# Antibody Fv variants against a DUF2017 domain-containing protein

Target, from Actinomycetota (possibly one domain of the full protein): MARSKIFIQRKDGRIEVKIAPDAREFLKSVVDQLIAAESDGEHPWHGALHSPITPSADSDDPLRSFERQKMTATSAELMRLTLDESFLSQDEAFAWLASMQLGLRARTSEASIFTDEDLAQADEASLQTIRSLQFFLFELATTLS

Starting Fv: VH: QVQLQESGPGLVKPSGTLSLTCAVSGGSINNEDSLTWVRQPPGRGLEWIGEIFLGGMRLYNPSLKSRVTISVDQSKSQFSLKLTSVTAADTAVYYCLRFHDGRVAWGQGTLVTVSS VL: DIQLTQSPSSLSASVGDRVTITCRASQSVKIFLNWYQQKPGKAPKFLIFSASKLYSGVPSRFSGGGSGTDFTLTISSLQPEDFATYYCQQSKGYSDTFGQGTKVEIK

A model of the two together, with the target as the first chain:
């Protein structure tokens, strides 16, 4: 059985978003936490958002850290502004992709989920969030590829 | 060590299309780069045109957005600016910039004049 | 669109003077405020990012301050090579803007 597409690339290049209102509320909660965590060092997601994605030798470079912070803030704010849109430009869709990737990284870090064994033992709330983000990420990445 | 060099026609007719290319040497372009175009009308201040980052996400100055396209050719280590329907107000020195790995590189700038 | 207003538009100063330039944003840009230096006929140079952090190789006489809507660039003891035009730039969100510039001239 072919499953229904939730992101569709239209012939003009825009991405149609066909997700239910409760899915939009879920994504809103994720992006709102990204925005809050960026400027709040006490937020559980703050450390994951400010850590380097790759363990390079220059992970402490202040300008690289600032660029990462800028990219996180830019992506999350653009996703938040477009969260209720039925159509996204290519650039808006990339902001959604980037924001959901950061949310997944932050949520798995918060839950200390780093291996398949960790995931198998995770509580139901963590699993629901992680699997939902993985699903939306896969669907959007496939549509943009 | 990374160097940027703008190239393109120095003269464009009104209503035409301004097309510039920025060549990156001493390194390659990847999805972690921030690639930016800025312009400066003669005797005036700097104006941000737009940028690409995060694997192709493009941000454009709202006043230019309907006329501007920025694109990347990773295989040639180049990125480009296209500005359509130009007028004399688009006469400026055009700069390309690259933020990569904690470093900033500017092109030397190229003057584009819009005149009949 | 976030507007940046620099004060003053120009100033005259002598070598050794302390110079302060102000940049005011029409709405909060948090810490996403940068400073550039430009000499005539040359590309700008990156000076300060994240309101107060010096770019690599920038002399320590340059300092930046502020957050939100009110920012400053200070040169603690002006040198001959510091006579230039200075621009603030905000990079918050999905659109960047520059201030109109401040020209620092020799008295």
């Amino acid at each position: 059985m072919a499953r229904s597409k939730i992101f569709i690339q239209r012939k003009d290049g825009r991405i149609e978003v066909k997700i239910a209102p409760d899915a939009r509320e879920f994504l809103k909660s994720v992006v709102d936490q990204l925005i809050a965590a960026e400027s709040d060092g006490e937020h559980p997601w703050h450390g994951a958002l400010h850590s380097p994605i790759t363990p390079s030798a220059d992970s402490d470079d202040p300008l690289r850290s600032f660029e990462r912070q800028k990219m996180t803030a830019t992506s999350a704010e653009l996703m938040r502004l477009t969260l209720d849109e039925s159509f996204l430009s290519q650039d808006e869709a990339f902001a959604w992709l980037a924001s959901m990737q950061l949310g997944l990284r932050a949520r798995t870090s918060e839950a200390s989920i780093f291996t398949d064994e960790d995931l198998a033992q995770a509580d139901e709330a963590s699993l629901q969030t992680i699997r939902s983000l993985q699903f939306f990420l896969f669907e959007l990445a496939t549509t943009l590829s | 060590q990374v160097q940027l060099q703008e190239s393109g026609p120095g003269l464009v007719k009104p209503s035409g299309t301004l097309s510039l290319t920025c060549a990156v040497s001493g390194g390659s372009i990847n999805n972690e780069d921030s690639l930016t175009w800025v312009r400066q009308p003669p005797g005036r201040g700097l104006e941000w045109i737009g940028e690409i980052f995060l694997g192709g996400m493009r941000l454009y100055n709202p006043s230019l957005k309907s006329r501007v396209t920025i694109s990347v050719d990773q295989s040639k280590s180049q990125f480009s600016l296209k500005l359509t329907s130009v007028t004399a107000a688009d006469t400026a020195v055009y700069y390309c910039l690259r933020f990569h790995d904690g470093r900033v590189a500017w092109g030397q700038g190229t003057l584009v004049t819009v005149s009949s | 669109d976030i507007q940046l207003t620099q004060s003053p538009s120009s100033l005259s100063a002598s070598v050794g003077d302390r110079v302060t330039i102000t940049c005011r944003a029409s709405q909060s840009v948090k810490i996403f405020l940068n400073w550039y230096q430009q000499k005539p006929g040359k590309a700008p140079k990156f000076l300060i990012f994240s309101a107060s952090k010096l770019y690599s190789g920038v002399p320590s006489r340059f300092s930046g301050g502020g957050s939100g809507t009110d920012f400053t660039l200070t040169i603690s003891s002006l040198q001959p090579e510091d006579f230039a035009t200075y621009y603030c730039q905000q990079s918050k969100g999905y659109s960047d803007t520059f201030g109109q510039g401040t020209k620092v001239e020799i008295k």

The site was largely helical. The light chain covered a hydrophobic patch at Pro62, Leu63 and Phe66, the heavy chain reached Arg64, Glu67, Met71 and Asp91, and both chains met at Lys70.

The prefixes H: and L: mark the binder's heavy and light chains, and unprefixed residues are the target's. Numbering is sequential along each chain. All structures and binding outcomes here were computed, with no measurements behind them. Each variant was built on and compared with the incumbent, the best design up to that point.

## 1. L:Asn34→Glu

L:Asn34, in CDR-L1, rested against Phe66. Replacing it with glutamate seemed to leave predicted affinity far lower, and the starting design stayed. No reliable binding pose emerged. A negative charge may have been costly to bury beside the aromatic ring.

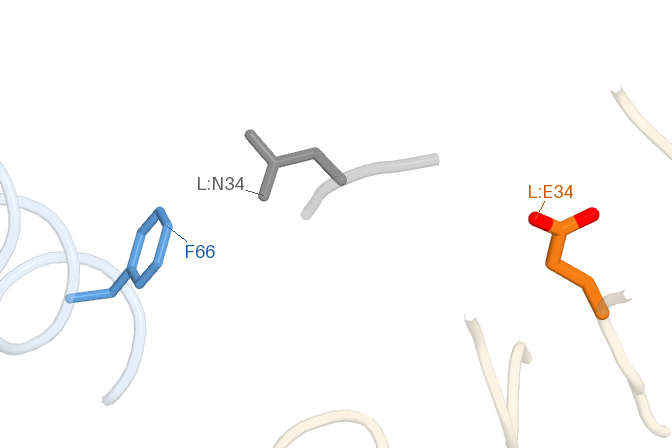
L:Asn34→Glu overlaid on the earlier pose near Phe66, with the old side chain gray, the new one orange and target residues blue. Here and below, any dashes link polar atoms that lie close in one sampled model; the discussion ignores those that don't recur across predictions.

## 2. L:Ile31→Lys

L:Ile31, also in CDR-L1, lay against the same Phe66. Lysine was annotated as affinity-enhancing in the prediction, and the variant became the incumbent.

The lysine only grazed Phe66, while H:Phe99 gained contact with Leu63. This position may have been exposed enough to prefer a polar side chain, although the local contacts did not explain the gain.

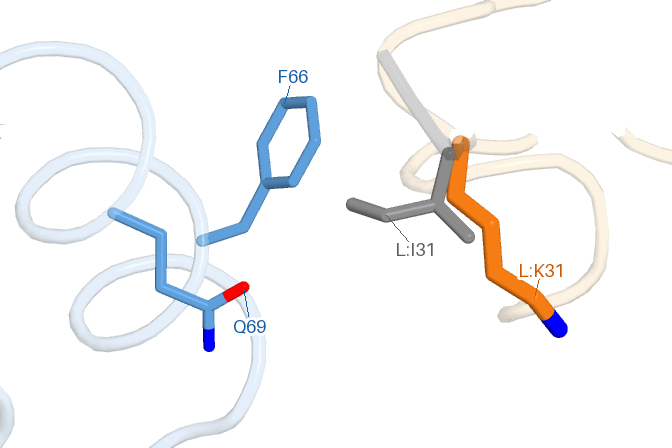
L:Ile31→Lys, with Phe66 and Gln69.

## 3. L:Lys31→Asn

Asparagine replaced the new lysine at the edge of Phe66. The computed comparison was logged as roughly equivalent, so lysine was retained. Asparagine brushed Phe66 and Gln69, and L:Asn34 lost its contact with Phe66. The tie suggested that polarity mattered more here than positive charge.

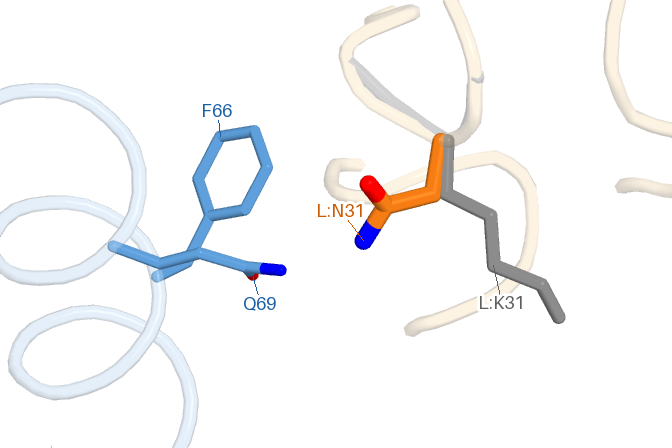
L:Lys31→Asn, with Phe66 and Gln69.

## 4. L:Ser50→Trp

L:Ser50, in CDR-L2, sat directly against Phe66. The tryptophan variant was expected to bind far more weakly than the incumbent and was dropped. It could not be placed on the target with confidence. A space that fitted serine probably had no room for an indole ring.

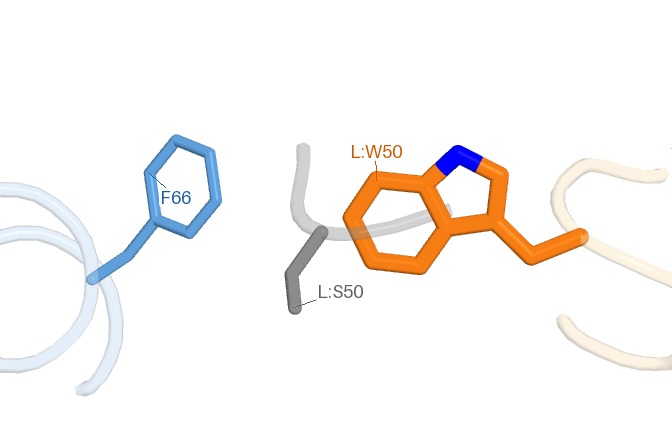
L:Ser50→Trp overlaid on the earlier pose, with Phe66.

## 5. H:Arg58→Gln, H:Phe99→Tyr and H:Gly102→Val

In CDR-H2, H:Arg58 formed a salt bridge and a backbone hydrogen bond with Asp91. In CDR-H3, H:Phe99 contacted Leu63 and Glu67, while H:Gly102 skimmed Asp61, Leu63 and Arg64. As modelled, the variant looked like a far worse binder than the incumbent, which was kept.

No dependable pose was found. Losing the charge pair, burying a hydroxyl or crowding the glycine position could each have contributed, but their effects could not be separated.

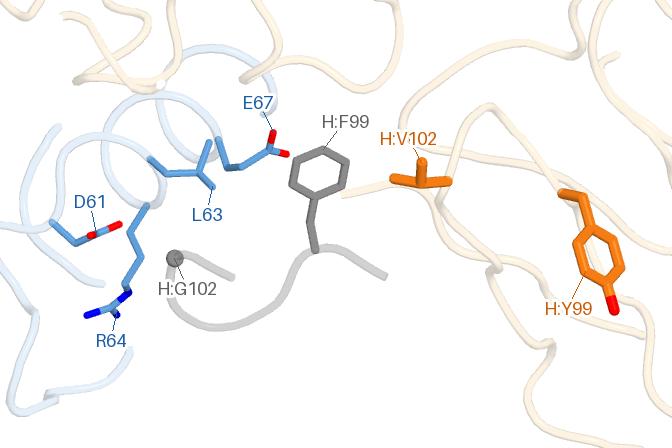
H:Gly102→Val and H:Phe99→Tyr overlaid on the earlier pose, with Asp61, Leu63, Arg64 and Glu67.

## 6. L:Tyr94→Leu

L:Tyr94, in CDR-L3, leaned on Leu81. Leucine appeared to raise predicted affinity, and the substitution was carried forward.

The new side chain met Leu78 instead, and L:Lys30 gained a salt bridge to Glu38. H:Glu32 lost a hydrogen bond to Thr54, while H:Glu51 no longer sat close to the like-charged Glu67. The smaller aliphatic group may have fitted the helix better and let the Fv settle differently.

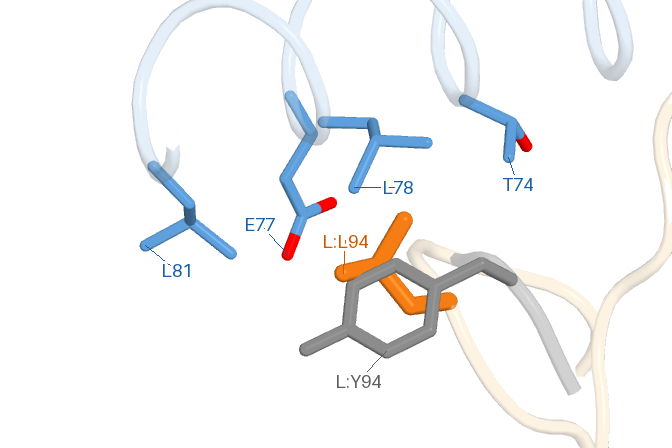
L:Tyr94→Leu, with Thr74, Glu77, Leu78 and Leu81.

## 7. H:Leu59→Asp

H:Leu59, in CDR-H2, contacted Thr74. Predicted binding with aspartate was logged as far worse, and the incumbent stood. Aspartate scarcely reached Thr74, and L:Phe32 lost contact with Ala73. The likely cost was partly stripping water from a carboxylate that gained no partner in return.

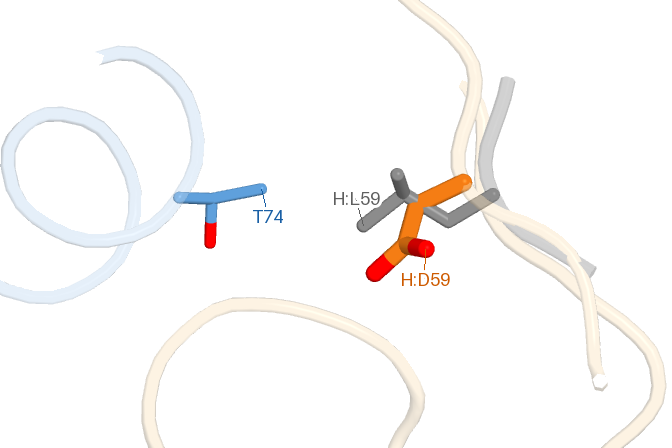
H:Leu59→Asp, with Thr74.

## 8. H:Leu54→Pro, H:Asp101→Thr and L:Leu94→Val

H:Leu54, in CDR-H2, lay against Met71. H:Asp101, in CDR-H3, formed a salt bridge with Arg64, and L:Leu94 met Leu78. The variant was expected to bind much more weakly than the incumbent and was set aside.

Its placement was uncertain. Threonine could not preserve the salt bridge, a plausible cause, but the proline and the shorter valine could not be ruled out.

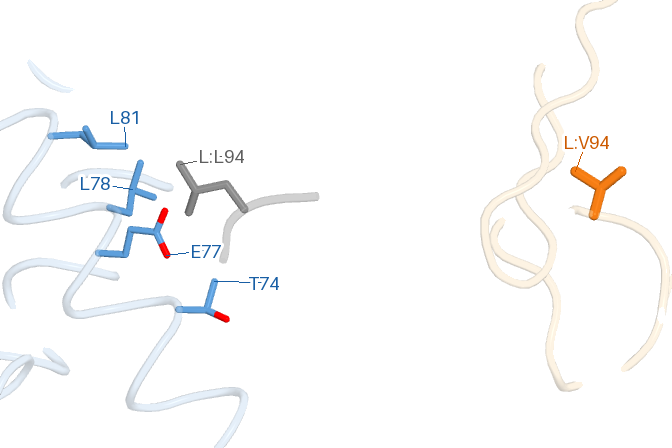
L:Leu94→Val overlaid on the earlier pose, with Thr74, Glu77, Leu78 and Leu81.

## 9. H:Ser34→Leu, H:Phe99→Tyr and H:Gly102→Asp

H:Ser34, in CDR-H1, just reached Glu67. H:Phe99 contacted Leu63 and Glu67, and H:Gly102 lightly touched Asp61, Leu63 and Arg64. In the prediction, this variant looked like a much poorer binder, so the incumbent remained.

Leucine gained contact with Lys70, and L:Lys92 formed a salt bridge with Glu77. However, tyrosine kept only Glu67, and the new aspartate sat near Asp61. Repulsion between these acids may have outweighed the gains, though no substitution was isolated.

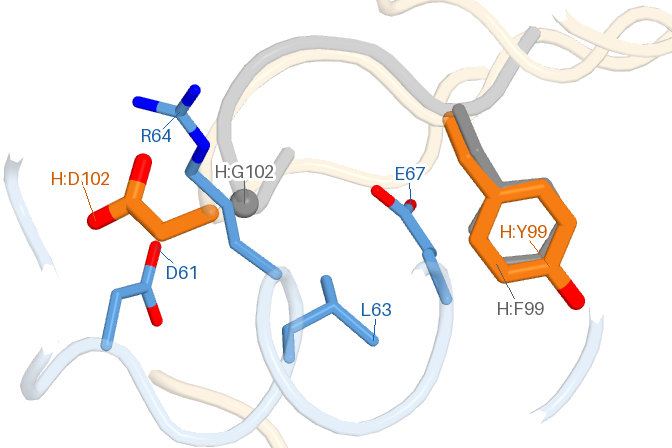
H:Gly102→Asp and H:Phe99→Tyr, with Asp61, Leu63, Arg64 and Glu67.

## 10. H:Phe99→Ala, L:Phe32→Ala and L:Leu94→Tyr

H:Phe99 covered Leu63 and Glu67, and L:Leu94 touched Leu78. L:Phe32, in CDR-L1, spanned Glu38, Phe66, Gln69, Lys70 and Ala73. Together the substitutions seemed to leave computed affinity far lower, and none was kept.

No convincing complex was obtained. Removing two rings probably hollowed out the interface, and the return to tyrosine undid an earlier favorable change. Their separate shares were unknown.

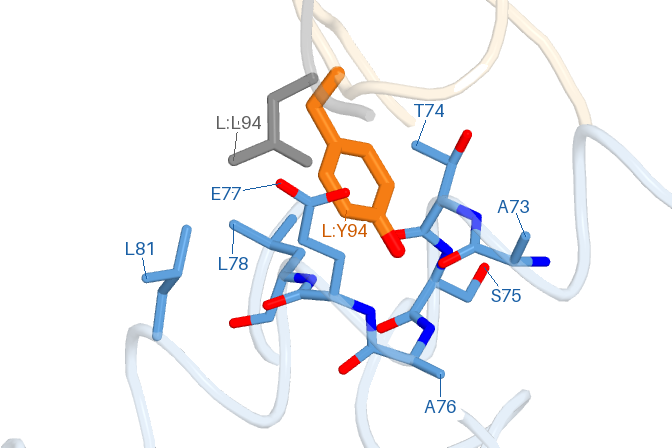
L:Leu94→Tyr overlaid on the earlier pose, with Ala73 through Leu78 and Leu81.

## 11. L:Phe49→Met

The framework residue L:Phe49 lay across Pro62, Leu63 and Phe66. Methionine was annotated as strongly reducing predicted affinity, and phenylalanine stayed. The variant had no trustworthy pose. Although hydrophobic, a flexible chain probably could not replace a broad, rigid ring on this patch.

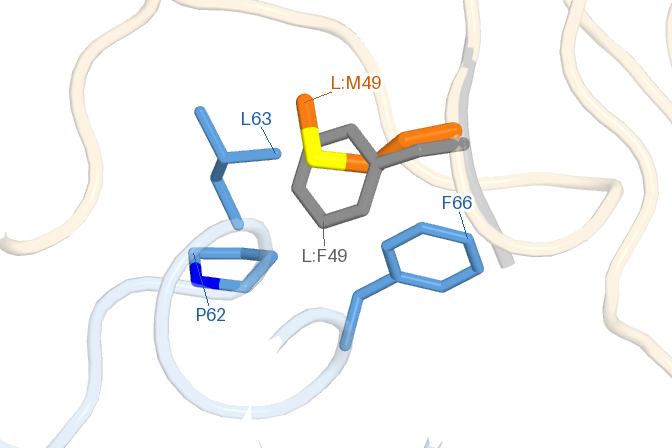
L:Phe49→Met, with Pro62, Leu63 and Phe66.

## 12. H:Leu54→Pro, H:Gly55→Val and L:Ser91→Val

In CDR-H2, H:Leu54 touched Met71 and H:Gly55 had no consistent target contact. L:Ser91, in CDR-L3, rested on Lys70. The variant was expected to bind more tightly than the incumbent and replaced it.

H:Val55 reached Ala98, L:Val91 contacted both Phe66 and Lys70, and H:Met57 picked up Ser75 and Asp91. Proline only grazed Met71, while H:Leu59 let go of Thr74 and L:Asn34 of Phe66. Added nonpolar contact from the valines plausibly outweighed these losses, but the gain belonged to the set. Proline, also present in variant 8, was at least tolerated here.

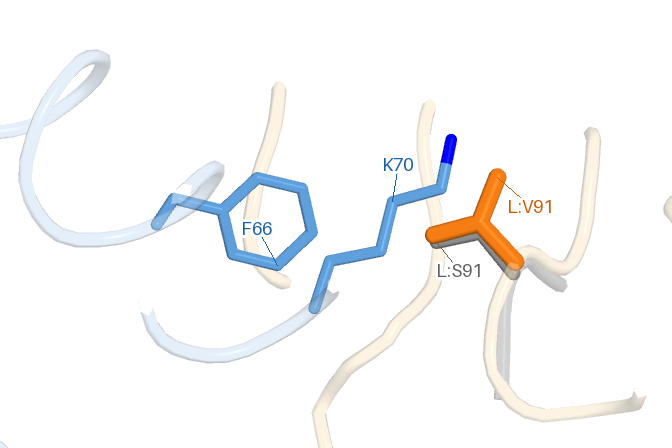
L:Ser91→Val, with Phe66 and Lys70.

## 13. H:Gly102→Ser

H:Gly102 still skirted Asp61, Leu63 and Arg64. Computed binding with serine was logged as worse than the incumbent's, and glycine was retained.

Serine kept only a faint contact with Arg64. H:Phe53 lost Lys70, although H:Leu59 regained Thr74 and L:Lys30 hydrogen-bonded to the Ile35 backbone. The loop may have needed glycine's small size or backbone freedom, which would also fit variants 5 and 9.

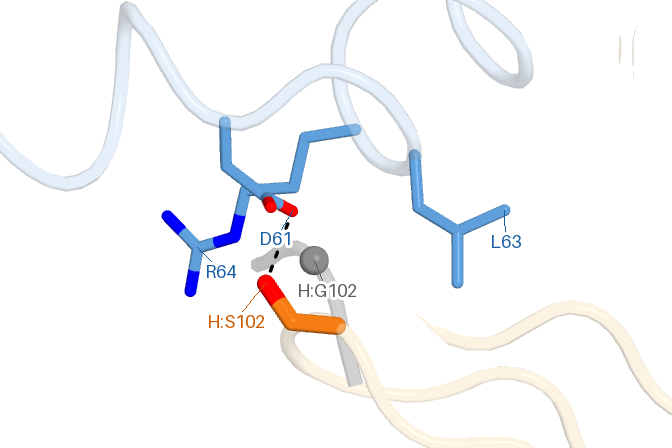
H:Gly102→Ser, with Asp61, Leu63 and Arg64.

## 14. H:Phe99→His

In the incumbent, H:Phe99 lay against Glu67. As modelled, the histidine variant looked like neither a better nor a worse binder, so phenylalanine stayed. Histidine preserved the contact and added a hydrogen bond to Glu67, whose benefit may have been offset by the cost of burying a more polar ring.

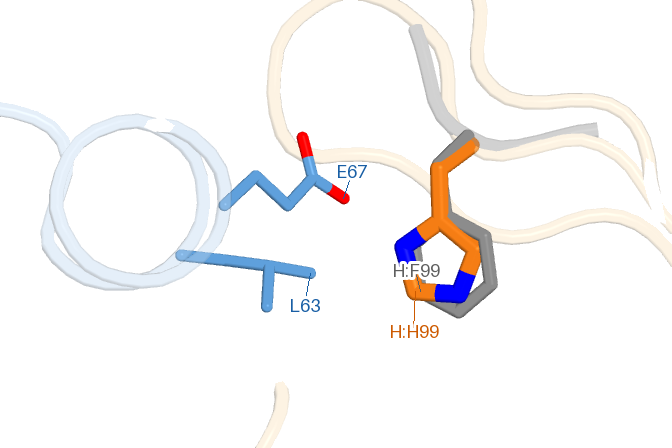
H:Phe99→His, with Leu63 and Glu67.

## The resulting design

Variant 12 was the best overall, with predicted binding far better than the starting Fv's. It carried L:Ile31→Lys, L:Ser91→Val, L:Tyr94→Leu, H:Leu54→Pro and H:Gly55→Val, and its interface was modelled with confidence.

Final Fv: VH: QVQLQESGPGLVKPSGTLSLTCAVSGGSINNEDSLTWVRQPPGRGLEWIGEIFPVGMRLYNPSLKSRVTISVDQSKSQFSLKLTSVTAADTAVYYCLRFHDGRVAWGQGTLVTVSS VL: DIQLTQSPSSLSASVGDRVTITCRASQSVKKFLNWYQQKPGKAPKFLIFSASKLYSGVPSRFSGGGSGTDFTLTISSLQPEDFATYYCQQVKGLSDTFGQGTKVEIK

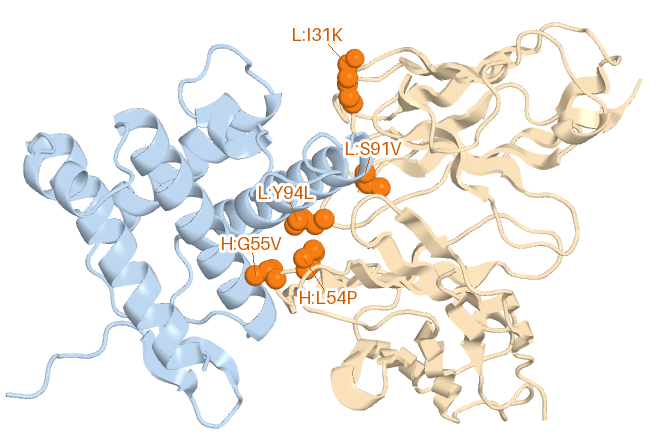
The whole final complex, with the target pale blue, the binder pale orange and side chains that differ from the start as orange spheres.

## What this target wants from a binder

The predictions favored aromatic cover over Pro62, Leu63 and Phe66, supplied by L:Phe32, L:Phe46, L:Phe49 and L:Tyr55, with small L:Ser50 alongside. Compact nonpolar residues extended the interface: L:Leu94 at Glu77 and Leu78 and, tested only as part of a set, L:Val91 at Phe66 and H:Val55 at Ala98. H:Phe53 covered Met71 and Thr74, and H:Met57 reached Ala95.

The favored design also matched charges, pairing H:Glu51 and L:Asp96 with Lys70, H:Asp101 with Arg64, and L:Lys30 with Glu38. Lysine or asparagine suited L:31, and phenylalanine or histidine suited H:99.

The predictions argued against acids at L:34 and H:59, bulk at L:50, loss of the ring at L:49, and replacing glycine at H:102.